The target is an AP2/ERF domain-containing protein from a marine sediment metagenome.

Target sequence, possibly a single domain of the protein: MYPKWRKHTDRRLPYWRLKVGHFIAEVLDETSDGGKYSGCVYLSNNKIGFTVWHTQKAHRTARQAKVAAFLAIRQECQGVLTLTDHMDTRYY

Starting nanobody (VHH), numbered sequentially rather than by an antibody scheme: QVQLQESGGGLVQAGGSLRLSCAASGIIVRYNNMAWYRQTPGKQRERIAIIFNNGDILYVDSVKGRFTISRDDAKNTMYLQMNSLIPEDTAVYYCNLRRTTDERPEEFWGRGTQVTVSS

In silico complex, binder last:
Amino acid sequence: MYPKWRKHTDRRLPYWRLKVGHFIAEVLDETSDGGKYSGCVYLSNNKIGFTVWHTQKAHRTARQAKVAAFLAIRQECQGVLTLTDHMDTRYY
Amino acid sequence: QVQLQESGGGLVQAGGSLRLSCAASGIIVRYNNMAWYRQTPGKQRERIAIIFNNGDILYVDSVKGRFTISRDDAKNTMYLQMNSLIPEDTAVYYCNLRRTTDERPEEFWGRGTQVTVSS
Repeated sequence: MYPKWRKHTDRRLPYWRLKVGHFIAEVLDETSDGGKYSGCVYLSNNKIGFTVWHTQKAHRTARQAKVAAFLAIRQECQGVLTLTDHMDTRYY
Repeated sequence: QVQLQESGGGLVQAGGSLRLSCAASGIIVRYNNMAWYRQTPGKQRERIAIIFNNGDILYVDSVKGRFTISRDDAKNTMYLQMNSLIPEDTAVYYCNLRRTTDERPEEFWGRGTQVTVSS
């Protein structure tokens, strides 16, 4: 039942995906292009993923990129909880 | 059917400018992440600029301040404005689109357009 990273090879470059609720994290292996590992996090409606986070500087390992993407999901979730804890629902 | 078609390449003198276009059909550029890559003979293909569907942009250091990626959602087209060109910018330039959907995570490439910078 725990979310797990799954590797995919159906694109030109290998990548991993992690789905946590409506969040999708991707880590891309760009090493064959002379790059490193980059990450992106989408908030998905099952058709379109809206980018809510991406790496600024690529990581040396896939593990580092995966950790960064996971923490980004956690920060998005904590931000919503903090905001909704203080909302006055009677106003709207 | 998804198609990406690059245009705007050619021969230019060092210090000059070119504007590349990537017209997309069969897919909406606004909903996806798009990038420009380039490749010189004998070297690996390099991603030089990316525009995310939230509007964020990243460049590699070698093109920062000289190249500008943009998109026109109404024309379903991505652009690369290349200023202050140097001979090292000579390459085939490719348009890339990565779908952001969780159902069909697909990637598409254009055929490429040659840019040649003479000294």

The structures and the changes in binding come from a model's prediction of each variant's interface, not from measurement.

The first step makes the edit F52L in the binder's CDR2, and the variant comes out far behind the starting design in the prediction. F52 rests against C40, T51 and H54, all in strands of the target. Leucine is also hydrophobic, but with it the model finds no reliable placement for the binder, which suggests that a branched side chain cannot replace the broad, flat ring. The starting design remains the running best.

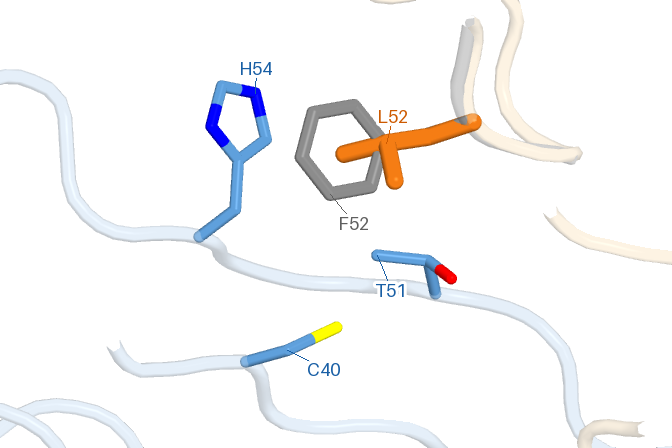
The binder edit F52L, with the old side chain in gray, the new one in orange and target residues C40, T51 and H54 in blue. Throughout, dashed lines are the polar contacts of just the one model drawn; a bond that most other predictions lack is treated as absent in the text.

At the same position, F52S is expected to reduce affinity sharply. Serine is small and polar, so it probably leaves bare much of the surface that phenylalanine covers on target C40, T51 and H54. The predicted complex is too uncertain to show what the serine itself does.

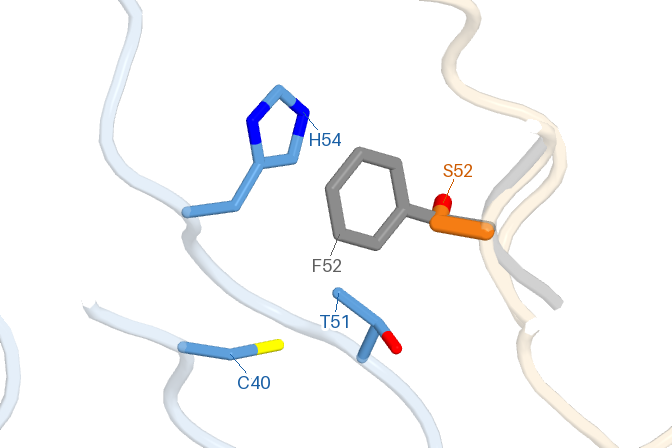
F52S laid onto the earlier design's pose, beside target C40, T51 and H54.

The next step, D56Y in CDR2, leaves the nanobody much less likely to bind, by the model. Binder D56 lies against target H54 and forms a hydrogen bond with it, whereas the tyrosine variant has no dependable binding geometry. Tyrosine can form hydrogen bonds too, but its hydroxyl sits much farther from the backbone and may overshoot a histidine that the short aspartate reaches well.

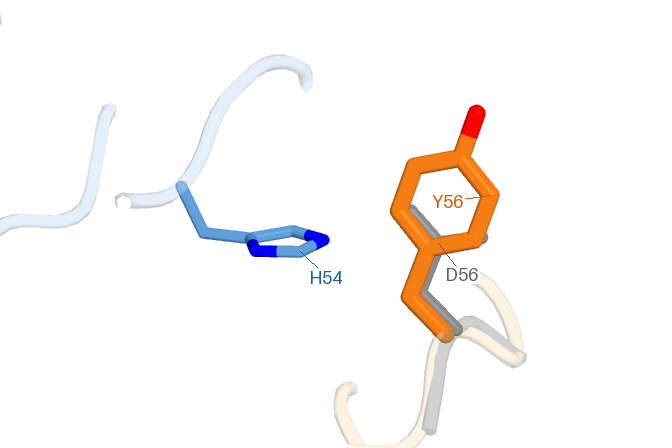
D56Y in the binder, next to target H54.

In CDR3, R98S puts the design far behind the running best in the prediction. Binder R98 is close to target R11, so removing its positive charge might seem a way to relieve repulsion. Yet the model can no longer place the binder with confidence. The arginine's one unfavorable neighbor does not explain this result.

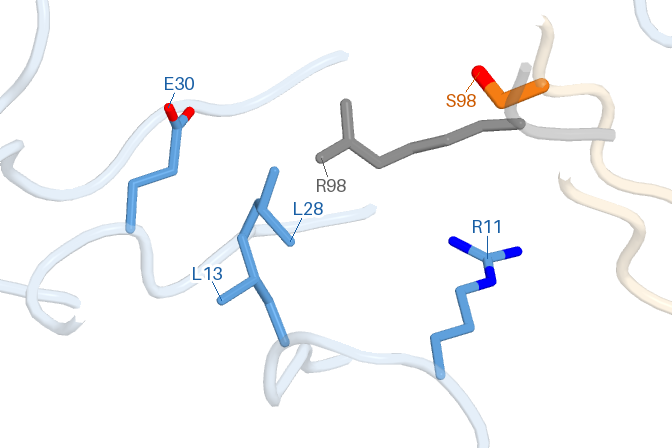
The site of R98S, with target R11, L13, L28 and E30.

With Y31D, an edit in CDR1, predicted affinity falls steeply. Binder Y31 leans on I48, a hydrophobic residue in a target loop, and no convincing complex emerges once it is replaced. Aspartate offers little nonpolar surface and is costly to remove from water, so it is plausibly a poor partner for isoleucine.

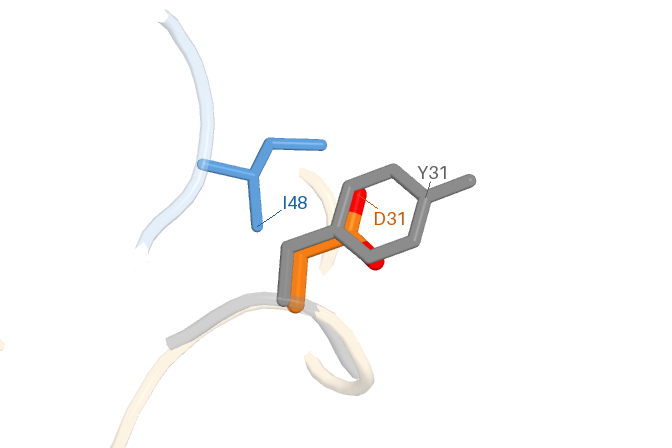
Y31D superimposed on the earlier design's pose, near target I48.

Returning to CDR2, D56V makes binding much less likely in the model. Valine is closer to aspartate in size than tyrosine is, but its side chain cannot form the hydrogen bond to target H54, and the binder's position again becomes uncertain. Excess bulk is therefore unlikely to be the whole explanation at this site.

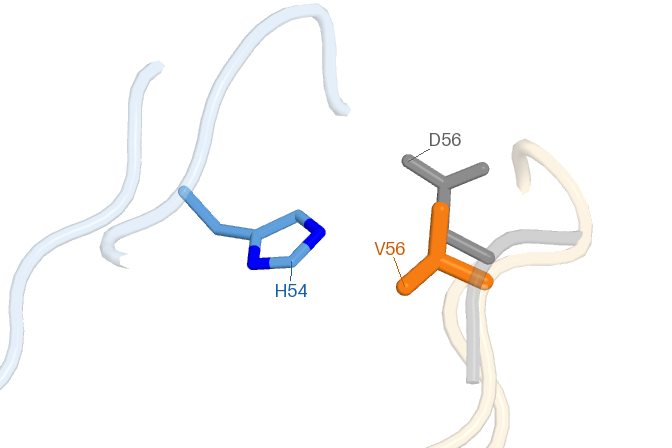
D56V shown alongside target H54.

The edit N53Y, in the same loop, is expected to weaken binding greatly. Binder N53 hydrogen-bonds to the backbone of target G49 and T51, and also to the T51 side chain. Such bonds demand particular distances and angles, which a compact amide can meet and a large ring probably cannot. The variant yields no trustworthy arrangement from which to read new contacts.

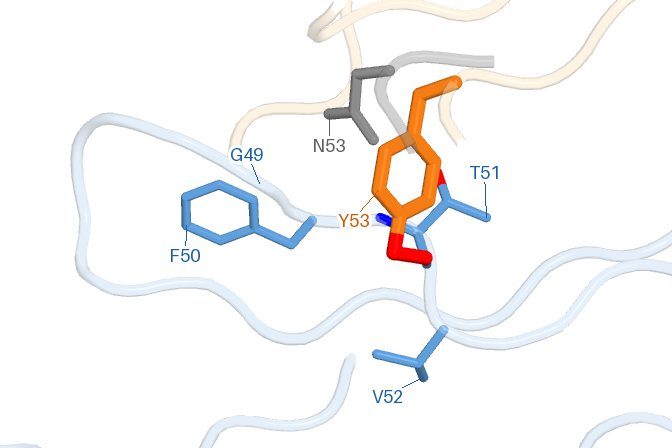
N53Y beside the target stretch G49, F50, T51 and V52.

The following step tries F52K, which falls far behind in the prediction. A flexible, charged chain replaces the ring that covers target C40, T51 and H54, and the model fails to settle on a binding mode. Since leucine, serine and lysine all fare badly, the simplest inference is that this patch favors the shape and aromatic surface of phenylalanine.

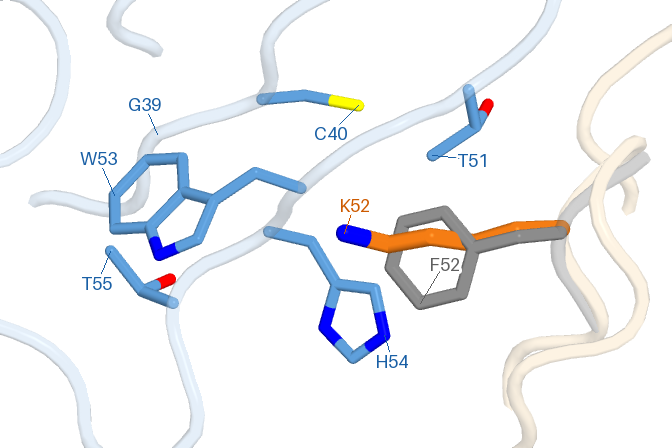
F52K overlaid on the earlier design's pose, among target residues including C40, T51, W53 and H54.

N54L, also in CDR2, is expected to reduce affinity, though less severely than the preceding edits. Binder N54 touches target F50 and T51 and hydrogen-bonds to the T51 backbone. Leucine keeps the contact with F50 but loses both interactions with T51.

Elsewhere, binder R98 moves away from target R11 and gains a salt bridge with target E26, while the backbones of binder T101 and P105 bond to target R17 and R11, respectively. Binder W109 loses its contact with target R12. The gains apparently do not make up for the losses, of which the bond to the target strand is the most direct.

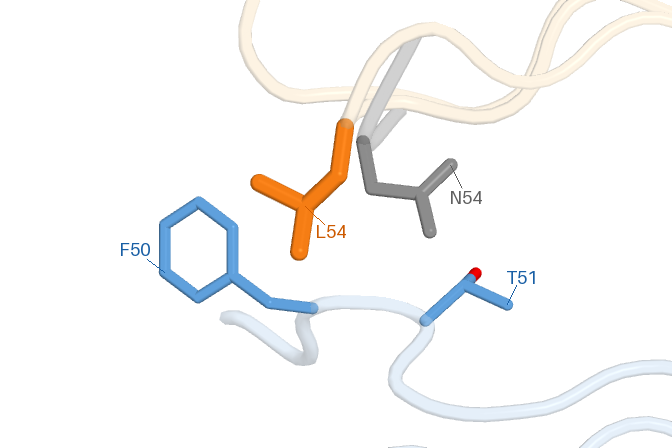
N54L with target F50 and T51.

By the model, R98I is much less likely to bind than the running best. Like serine, isoleucine removes the positive charge near target R11, and it too leaves the complex poorly defined. With a small polar residue and a larger hydrophobic one both failing, arginine's length or charge may matter more than the nearby repulsion.

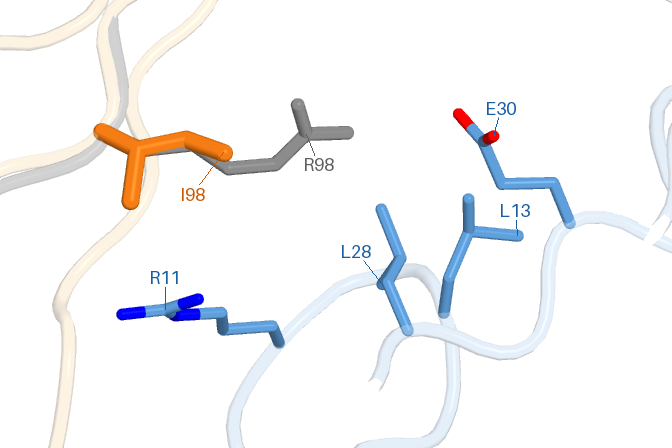
R98I placed on the earlier design's pose, with target R11, L13, L28 and E30.

The step to D56K brings a large drop in predicted affinity. Lysine reverses the charge and lengthens the side chain that meets target H54, and no reliable docking remains. Aromatic, aliphatic and basic replacements now give the same outcome, consistent with a need for a short hydrogen-bond acceptor beside this histidine.

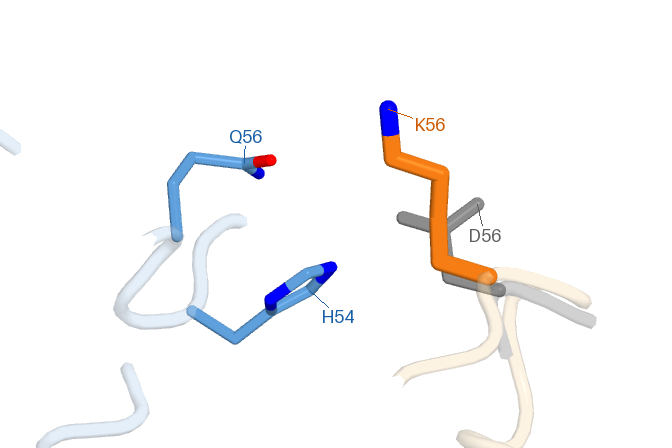
D56K near target H54 and Q56.

E103D, in CDR3, comes out about level with the running best in the prediction. Binder E103 only grazes target N46, and the shorter aspartate has no consistent contact with the target. Binder N54 also loses its packing against target F50, at no evident cost. Keeping the charge while shortening a peripheral side chain seems to matter little, and the edit is not carried forward.

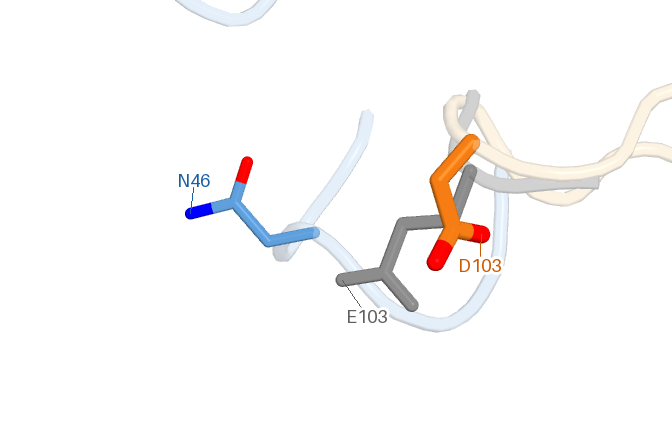
E103D and the target residue N46.

Farther along CDR3, E107R comes out ahead in the prediction. The glutamate only brushes target R11 and R12, whereas the arginine lies against target D10 and Y15 and forms a salt bridge with D10. The binder also shifts on the target. Its framework residue W109 leaves target R12 to rest on R11 and L13 and hydrogen-bond to D10, while binder R45 and R98 are no longer close to the like charges of target R12 and R11.

The benefit may come from the new charge pair, the repositioning or both. Nearby target arginines might seem to call for an acidic residue, but the glutamate hardly engages them. The E107R variant becomes the running best.

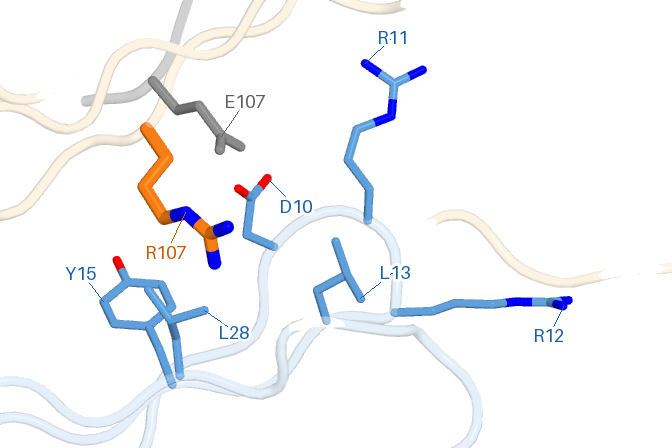
E107R amid target D10, R11, R12, L13, Y15 and L28.

Made on that background, T100S in CDR3 is expected to enhance affinity. Binder T100 contacts target Y42 and G49, with both a backbone-to-backbone hydrogen bond and a side-chain bond to the G49 backbone. Serine, which lacks threonine's methyl group, retains only the bond between backbones.

The local contacts thus do not explain the gain, but the framework changes too. Binder Y37 and Q44 form new hydrogen bonds to target E30 and T31, although binder E46 approaches the like-charged target D33 and binder W109 loses its hold on target D10 and R11. The smaller residue may let the whole binder settle more favorably. T100S joins E107R in the running best.

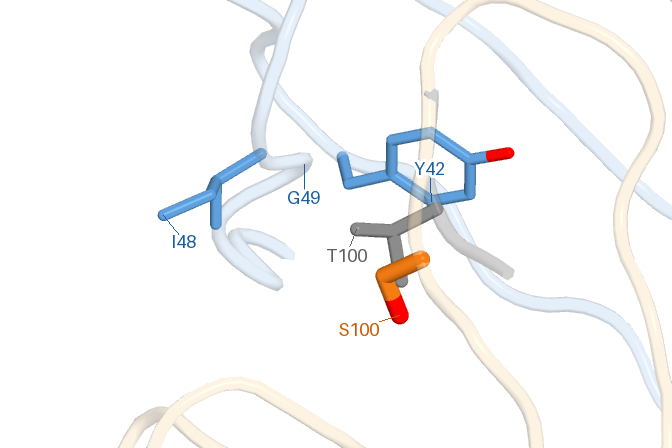
T100S next to target Y42, I48 and G49.

P105L, another CDR3 edit, makes the design more likely to bind, by the model. In the running best, binder P105 sits against target Y15, R17 and E26. Leucine keeps Y15 and E26, exchanges R17 for the hydrophobic L28, and adds a hydrogen bond from its backbone to Y15. Unlike proline, it has a backbone NH and a projecting nonpolar side chain, either of which could suit these strands.

Nearby, binder R99 gains contact with target I48, and binder D102 trades its salt bridge with target K19 for a hydrogen bond through its own backbone. P105L is carried forward with E107R and T100S.

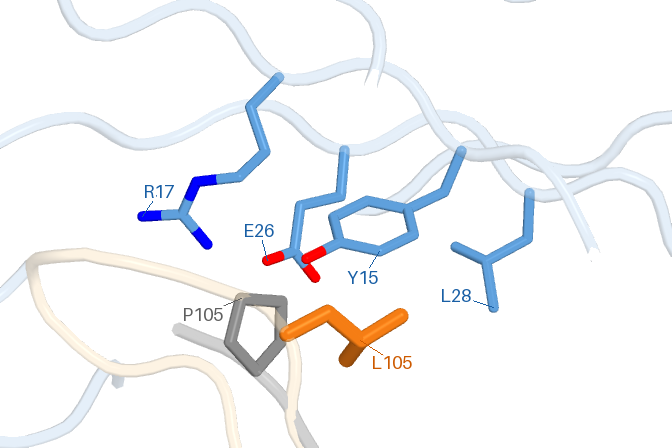
P105L with target Y15, R17, E26 and L28.

The next edit, R98N, is predicted to reduce affinity greatly relative to this running best. By this point binder R98 lies along target L28 and forms a salt bridge with target E30. Asparagine is shorter and neutral, so it cannot keep the charge pair, and the model gives no credible placement for the variant. The result agrees with those for serine and isoleucine, although those edits were made in the starting design.

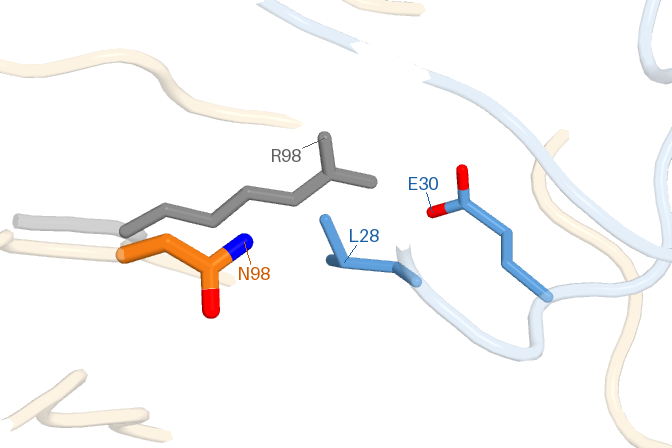
R98N mapped onto the earlier design's pose, beside target L28 and E30.

The best design overall combines T100S, P105L and E107R, all in CDR3. It comes out far ahead of the starting design in the prediction, and its interface is modelled with confidence.

Final sequence: QVQLQESGGGLVQAGGSLRLSCAASGIIVRYNNMAWYRQTPGKQRERIAIIFNNGDILYVDSVKGRFTISRDDAKNTMYLQMNSLIPEDTAVYYCNLRRSTDERLERFWGRGTQVTVSS

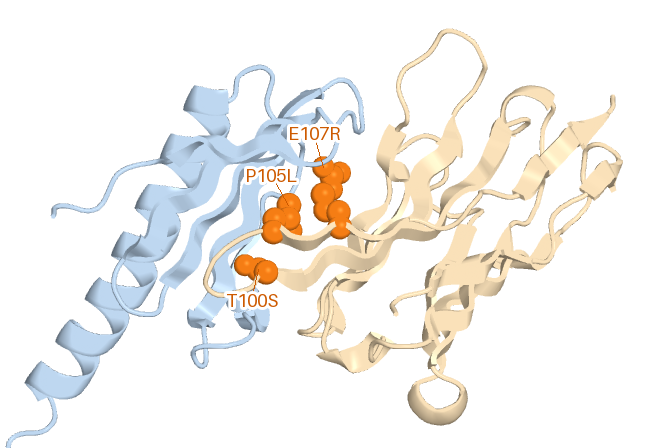
The whole final complex, with the target in pale blue, the binder in pale orange and the side chains that differ from the start as orange spheres.

Against this target, the predictions favor a binder whose CDR2 closely matches the strand surface around target T51 and H54. That means phenylalanine at binder position 52, compact amides at 53 and 54 to bond with the target backbone, and aspartate at 56 for target H54. They also favor keeping tyrosine at 31, though only aspartate was tried there, and arginine at 98, which in the final complex joins framework residues Y37 and R47 in engaging target E30.

The room for predicted improvement lies in the rest of CDR3, with a small serine at 100, a leucine at 105 that reaches target Y15 and L28, and an arginine at 107. Their contacts depend on context. In the final complex, binder S100 also bonds to target R17 and E26, while binder R107 rests on target L13 without its earlier salt bridge to D10, so that pair should not be treated as a requirement. Position 103 accepts either acidic residue. The predictions argue against removing the ring at 52, replacing the short polar residues of CDR2 with bulky or hydrophobic ones, and discarding R98 merely because a like charge lies nearby.